# A minibinder against a MoaD family protein

The target is an archaeal MoaD family protein, or possibly one domain of it.

Target sequence: MGVHVMVKVKVKFFASLRDKYKVREVEVDCDGGLESLMHSLDSKVKGVRRDLFDDEKRTVKDNVLFLLNGVNVKTMKEPIRFKDGDIVSIFPPIAGG

Starting binder: MSEEERERVERTLESYLQRLLRIMREELGYSEERLRKFTEGRSPEDAISQITYYVLGSPAFLAKKKSPRMRRIFRKLMRVILEFLEFEAQQ

Predicted complex (target, then binder):
Amino acid sequence: MGVHVMVKVKVKFFASLRDKYKVREVEVDCDGGLESLMHSLDSKVKGVRRDLFDDEKRTVKDNVLFLLNGVNVKTMKEPIRFKDGDIVSIFPPIAGG
Amino acid sequence: MSEEERERVERTLESYLQRLLRIMREELGYSEERLRKFTEGRSPEDAISQITYYVLGSPAFLAKKKSPRMRRIFRKLMRVILEFLEFEAQQ
Repeated sequence: MGVHVMVKVKVKFFASLRDKYKVREVEVDCDGGLESLMHSLDSKVKGVRRDLFDDEKRTVKDNVLFLLNGVNVKTMKEPIRFKDGDIVSIFPPIAGG
Repeated sequence: MSEEERERVERTLESYLQRLLRIMREELGYSEERLRKFTEGRSPEDAISQITYYVLGSPAFLAKKKSPRMRRIFRKLMRVILEFLEFEAQQ
């Protein structure tokens, strides 16, 4: 179906992630699912999946802020489904204190 | 990017940061020492990022949104954060 064609997502890194990955943003194609996004992202930014994704829970790590168009995905009632032109913003955890 | 544009971007980011700090100081009652934990040693953009993580990702802050007052403060913070994110998307 046409809705399963690749969608283009802009992924923006914030704070210490910019220094870690040496990039502020990348654009990736995915099938609309989170794991597809993480796979495509990892191919462009080595190690990002290991750092940001929880393979056992099959979602973003608990301590990572992952915003889809300004909305924290952990507060969403529906599974993530990316659309063409979506913007993902990723923030690392704050040091405890 | 021209020097003038870079300076304008920096002033815009500084303005977002100062708006967030004002809300936290005046409405949440944060001390200057507590505010400094977000800003010390960081660019305005990185400080905004730390505040964004605190407001949107911190379980402790998210739990505070049960009162009408805290929800109103959250909405004020969110307005600035969303403006920041929109600005960043255009850069």

Every structure and outcome here reflects how a predictive model sees the interface, and none comes from a laboratory measurement.

## Binder helix 3 and the adjoining loop

The first variant, p.Gly57Asn/p.Met78Glu, edits a helix 3 glycine that grazes target Leu65 and Asn72 and a helix 4 methionine that grazes target Gly70. It is a better predicted binder than the starting design and becomes the baseline. Asn57 hydrogen-bonds to target Lys74 and the Asp62 backbone, and binder Leu62 now rests against Lys74. Glu78 makes no lasting contact, so the new amide is the likelier contributor.

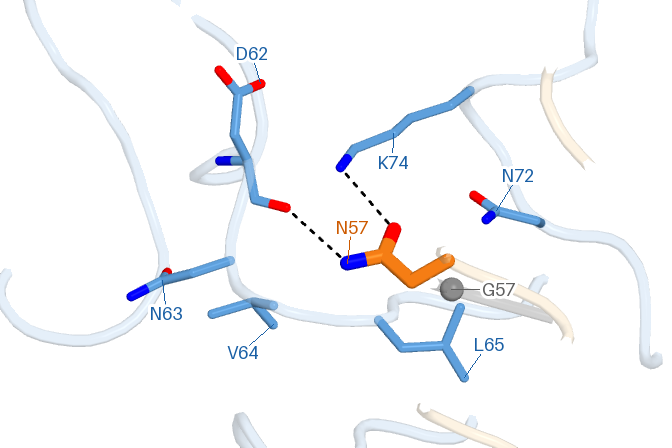
The p.Gly57Asn edit near target Asp62, Leu65 and Lys74, with the old residue gray, the new one orange and the target blue. The close-ups each come from a single predicted structure, whose polar contacts are dashed; the text counts only contacts that most of the models share.

In p.Ser58Asn/p.Leu62Arg, both edits fall in the loop, where Ser58 has no steady partner and Leu62 lies against target Lys74. The variant comes out far behind in the prediction, with no reliable binding geometry. An arginine beside a lysine may introduce repulsion, though Asn58 could also contribute.

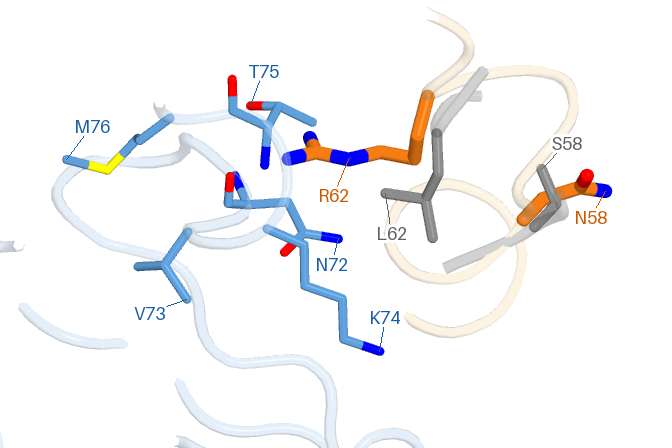
The p.Ser58Asn/p.Leu62Arg edits laid onto the baseline's pose, near target Asn72, Lys74 and Thr75.

The variant p.Tyr53Leu/p.Leu56Gln alters the middle of helix 3. Tyr53 hydrogen-bonds to the target Asn63 backbone and nestles among residues 63–65 and 91–94. Leu56 meets target Leu65 and Leu67, its backbone bonding to Asn72. The pair is predicted to destabilize the complex severely, and the model cannot place the binder with confidence. Removing a ring while putting a polar group against leucines plausibly disrupts hydrophobic packing.

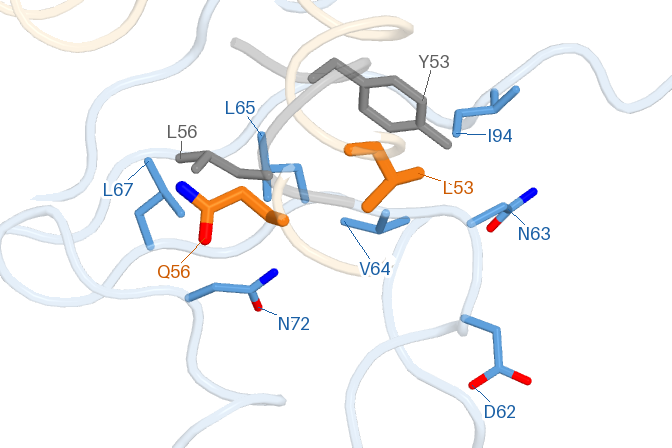
The p.Tyr53Leu/p.Leu56Gln edits near target Asn63, Leu65, Leu67 and Ile94.

## The tyrosine site and binder helix 4

With p.Tyr53Thr/p.Ala89Glu, the same tyrosine changes along with a helix 4 alanine that brushes target Lys12 and Ile87. The prediction is about level with the baseline, which stays. Thr53 keeps only target Leu65 and Ile94, but Glu89 leans on Ile87. Binder Gln50 also bonds to the target Ala95 backbone, and Asn57 engages target Leu65 and Asn72. These gains may offset the missing ring.

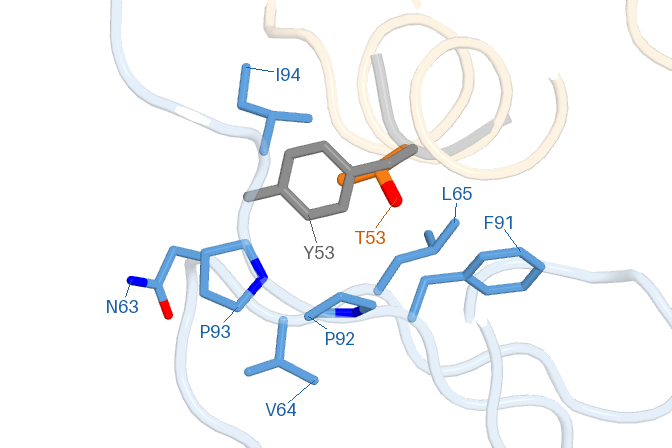
The p.Tyr53Thr edit amid target Asn63, Leu65, Phe91 and Ile94.

Next, p.Tyr53Trp/p.Phe84Leu enlarges that ring and replaces a helix 4 phenylalanine that rests on target Phe14. The result is a poorer predicted binder. Trp53 preserves the backbone hydrogen bond but loses target Val64, Phe91 and Pro92, while Leu84 has no steady partner. Either lost aromatic contact could matter.

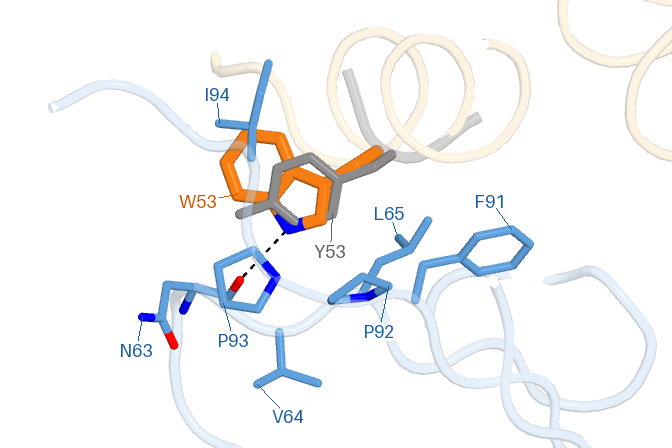
The p.Tyr53Trp edit amid target Asn63, Leu65, Phe91 and Pro93.

In p.Gln50Asn/p.Leu82Gln, helix 3's Gln50 starts against target Ile94, and helix 4's Leu82 only skims target Asn69 and Gly70. This variant comes out ahead in the prediction, and both edits join the baseline. Asn50 retains Ile94, while Gln82 settles against Gly70 and hydrogen-bonds to its backbone. Binder Phe38 and Asn57 pick up target Ile94 and Leu65, respectively. An amide probably suits exposed backbone better than leucine does, although neither edit is tested alone.

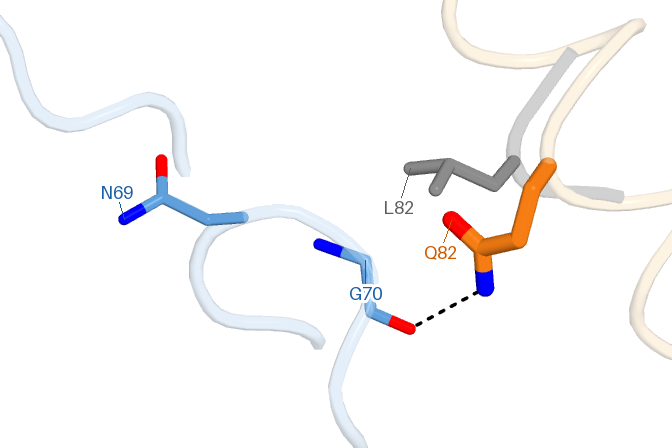
The p.Leu82Gln edit beside target Asn69 and Gly70.

## The target's arginines and aromatic surface

The variant p.Arg34Glu/p.Glu45Asp reverses a helix 2 charge with no steady target partner and shortens the helix 3 acid that forms salt bridges with target Arg18 and Arg24. Predicted binding is essentially unchanged, so the baseline stands. Glu34 remains unengaged and Asp45 keeps the bridges, suggesting that either acid can reach these flexible arginines.

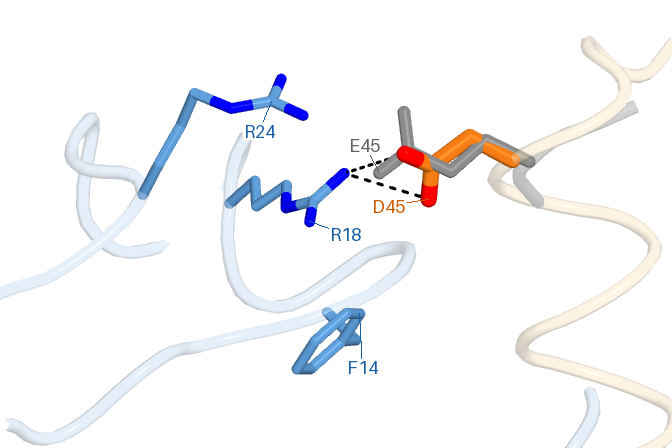
The p.Glu45Asp edit near target Phe14, Arg18 and Arg24.

With p.Glu45Gln/p.Leu85His, that acid is neutralized, and histidine replaces a helix 4 leucine lightly touching target Phe14, Leu67, Gly70, Ser89 and Phe91. The variant is a much poorer predicted binder, and its placement is uncertain. Glutamine cannot form salt bridges, and a polar ring may fit badly on this largely nonpolar surface.

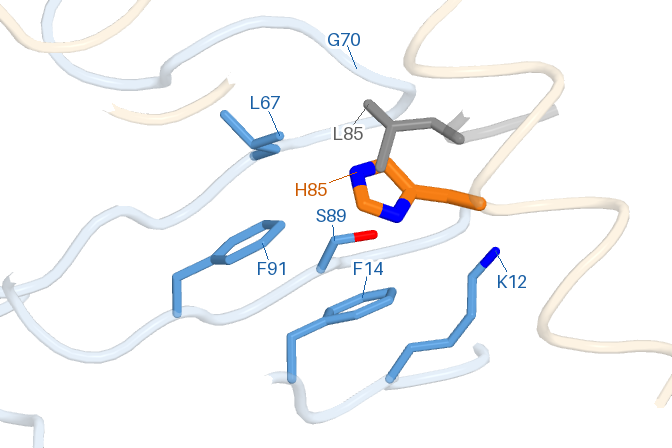
The p.Leu85His edit near target Phe14, Leu67 and Phe91.

The pair p.Ser49Ile/p.Tyr53Val puts branched side chains in place of a helix 3 serine lying on target Phe91 and the tyrosine spanning Asn63 to Ile94. It is predicted to destabilize the complex greatly. Ile49 adds target Phe14, but Val53 holds only Leu65, Phe91 and Ile94. Despite some new packing elsewhere, binder residues 53, 57 and 82 all lose their bonds to the target backbone, suggesting that the binder shifts.

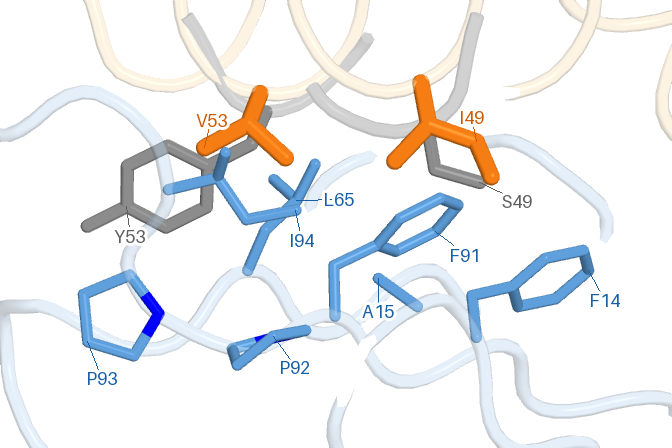
The p.Ser49Ile/p.Tyr53Val edits near target Phe14, Leu65, Phe91 and Ile94.

In p.Tyr53Thr/p.Leu62Arg, the tyrosine again becomes threonine, now alongside an edit to the leucine on target Lys74. This combination falls far behind in the prediction. Thr53 touches only target Ile94, which binder Phe38 and Asn50 release, and Arg62 hardly reaches Lys74. Threonine was tolerated earlier, so suspicion falls on arginine, but the baseline and partner edit differ.

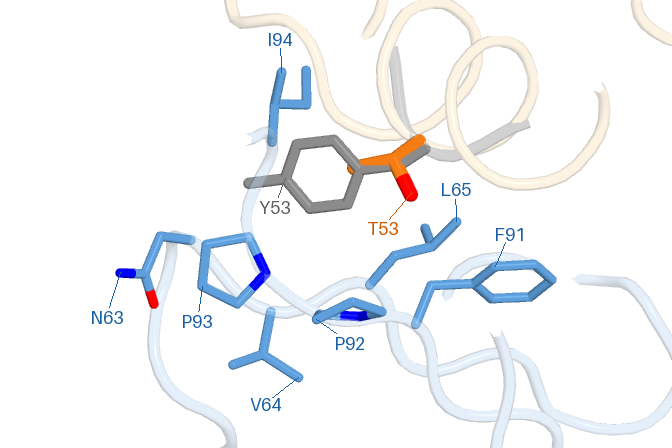
The p.Tyr53Thr edit near target Leu65, Phe91 and Ile94.

The variant p.Asp46Glu/p.Ser49Thr slightly enlarges two helix 3 residues, one grazing target Ala15 and the other lying on Phe91. It is a poorer predicted binder. Glu46 has no lasting contact, and Thr49 adds Ala15, but binder Phe38 and Tyr53 lose target Ile94 and Val64, respectively. As with isoleucine, extra bulk at position 49 may displace neighboring contacts.

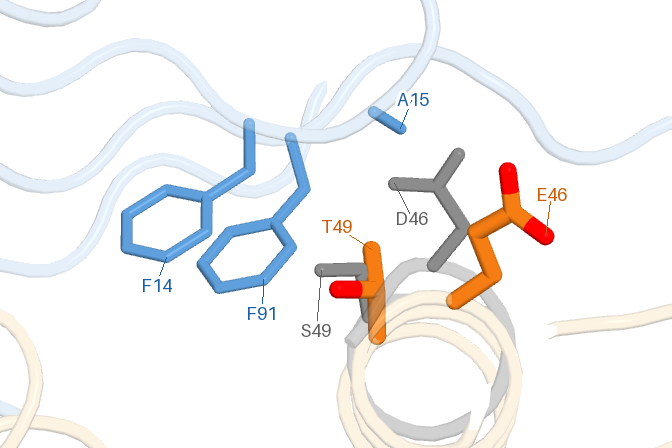
The p.Asp46Glu/p.Ser49Thr edits beside target Phe14, Ala15 and Phe91.

Another pairing, p.Tyr53Asn/p.Leu85Phe, replaces the widely engaged tyrosine and the leucine skimming target Phe14 and Phe91. The prediction puts it far behind, without a dependable arrangement of the chains. Asparagine offers little nonpolar surface, and position 85 may lack room for a ring, whether histidine or phenylalanine.

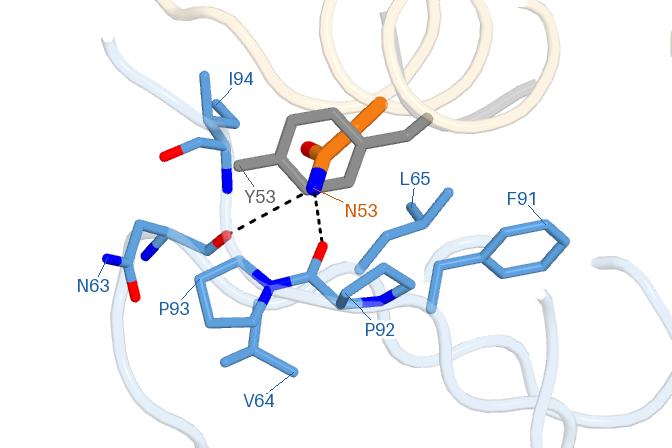
The p.Tyr53Asn edit amid target Asn63, Leu65, Phe91 and Ile94.

## Around target Leu65, Ile94 and Arg18

In p.Phe38Val/p.Leu56Phe, the starting residues are a helix 2 ring on target Ile94 and the leucine against target Leu65 and Leu67. The edits are predicted to destabilize the complex sharply. Val38 loses its partner, while Phe56 keeps the leucine's contacts. Binder Leu85 gains target Phe14, but Tyr53 loses target Val64, and Asn57 loses target Asp62 and Leu65. The larger residue at 56 may push its neighbors away.

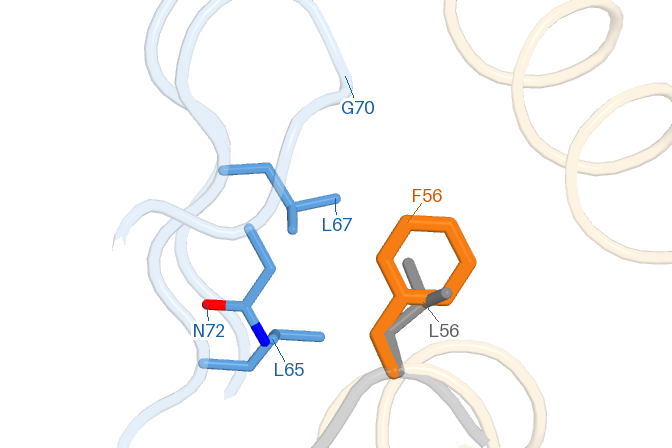
The p.Leu56Phe edit near target Leu65, Leu67 and Asn72.

The variant p.Arg42Lys/p.Asp46Asn changes a loop arginine that brushes target Ala95 and the aspartate that brushes Ala15. It ties roughly with the baseline in the prediction and is not carried forward. Lys42 has no steady contact and Asn46 still grazes Ala15, so these positions appear peripheral.

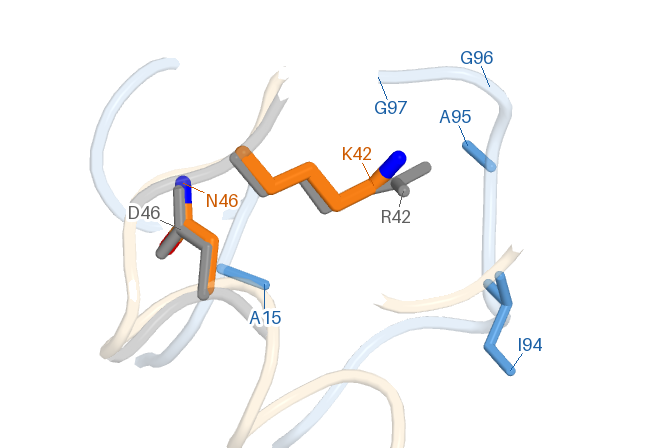
The p.Arg42Lys/p.Asp46Asn edits near target Ala15, Ile94 and Ala95.

With p.Phe61Tyr/p.Glu88Arg, a loop ring skimming target Thr75 gains a hydroxyl, and a helix 4 acid reverses charge. That acid pairs with target Arg18 and Arg24, rests on Phe14 and bonds through its backbone to Lys12. The variant comes out behind in the prediction. Tyr61 still skims Thr75. Arg88 keeps only the backbone bond and brings positive charge near the arginines, making repulsion a likely cause.

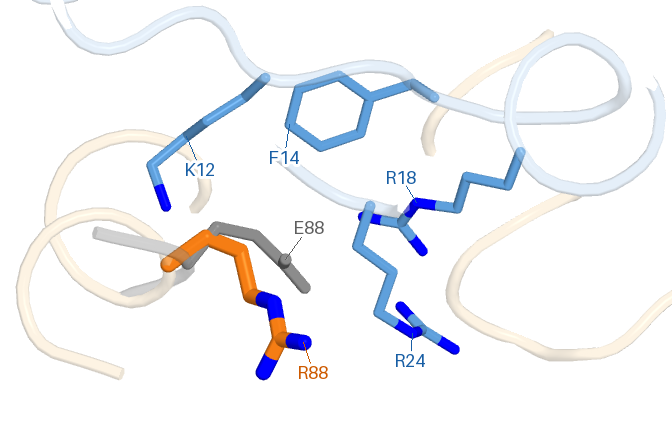
The p.Glu88Arg edit near target Lys12, Phe14, Arg18 and Arg24.

The pair p.Asn50Gln/p.Leu62Lys restores the original glutamine at a position touching target Ile94 and replaces the leucine on target Lys74. It is a far poorer predicted binder, with no trustworthy pose. Earlier baselines accommodated Gln50, which points toward Lys62 and echoes the arginine variants.

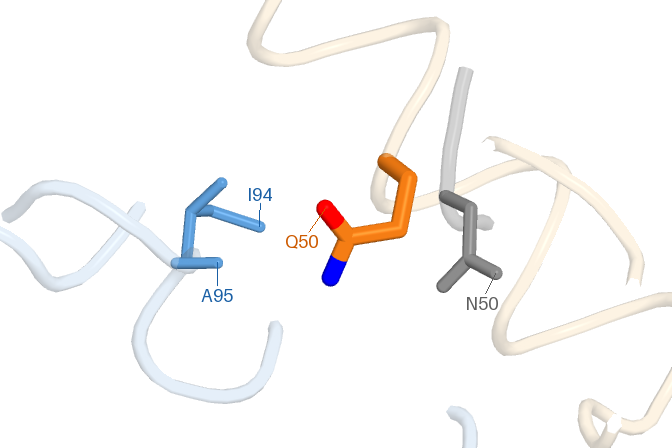
The p.Asn50Gln edit beside target Ile94 and Ala95.

In p.Glu45Val/p.Asp46Ser, the binder gives up the acid bridging target Arg18 and Arg24 and its neighbor near Ala15. This is predicted to destabilize the complex. Val45 merely grazes Arg18, Ser46 has no steady partner, and binder Asn57 loses its bond to target Asp62. Since neutralizing position 46 was tolerated before, the missing salt bridges are the likelier cause.

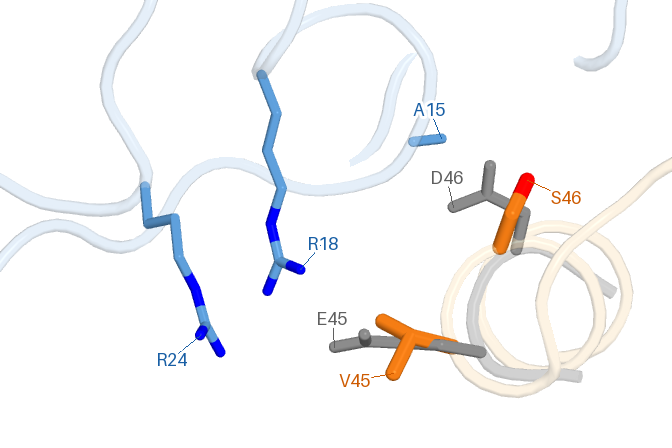
The p.Glu45Val/p.Asp46Ser edits near target Ala15, Arg18 and Arg24.

The variant p.Phe38Tyr/p.Tyr53Ser edits two rings that touch target Ile94, the second also reaching across to Asn63. It comes out behind in the prediction. Tyr38 makes no lasting contact, Ser53 keeps only Ile94, and binder Asn50 releases that residue. Packing seems to thin out with nothing to compensate.

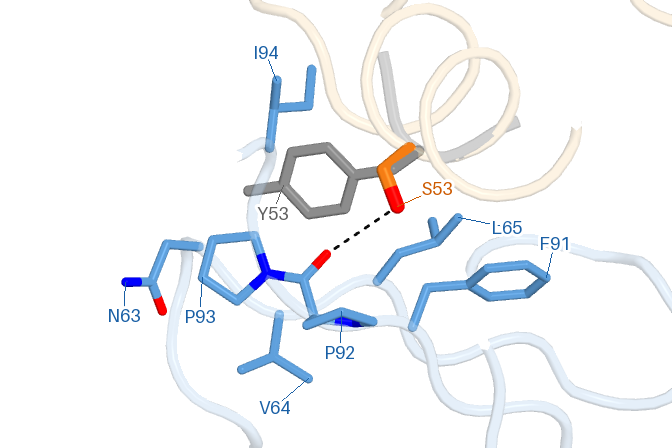
The p.Tyr53Ser edit amid target Asn63, Leu65, Phe91 and Ile94.

## What the target asks of a binder

The best design carries p.Gln50Asn/p.Gly57Asn/p.Met78Glu/p.Leu82Gln. It is a better predicted binder than the starting design, with a confidently modelled interface.

Final binder: MSEEERERVERTLESYLQRLLRIMREELGYSEERLRKFTEGRSPEDAISNITYYVLNSPAFLAKKKSPRMRRIFRKLERVIQEFLEFEAQQ

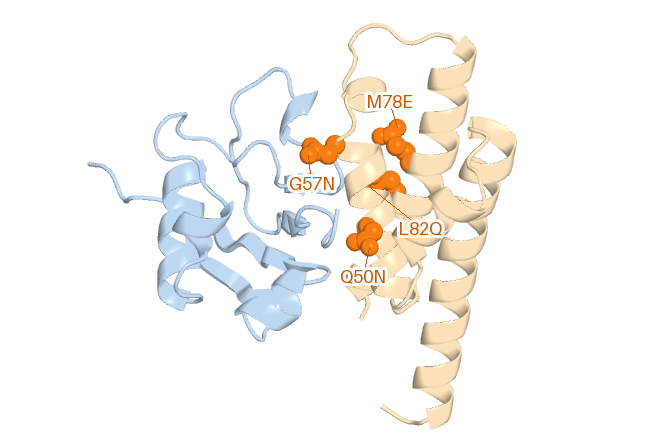
The final complex, with the target pale blue, the binder pale orange and side chains that differ from the start as orange spheres.

The predictions favor a hydrophobic center. Binder Tyr53 spans target Leu65, Phe91 and Ile94 and bonds to the Asn63 backbone, while Leu56 covers target Leu65 and Leu67. Binder Ser49 and Thr52 meet target Phe91, Phe38 and Asn50 meet target Ile94, and Phe84 meets target Phe14. No replacement for Tyr53 comes out ahead, though threonine holds level in one combination.

Around this center, the predictions favor amides at binder positions 57 and 82, where they reach the target backbone, acids at 45 and 88 facing target Arg18 and Arg24, and leucine at 62 against target Lys74. They disfavor positive charge at 62 or 88, loss of the acid at 45, added bulk at 49, glutamine or phenylalanine at 56, and rings at 85. Because all edits come in pairs, each of these preferences remains an inference.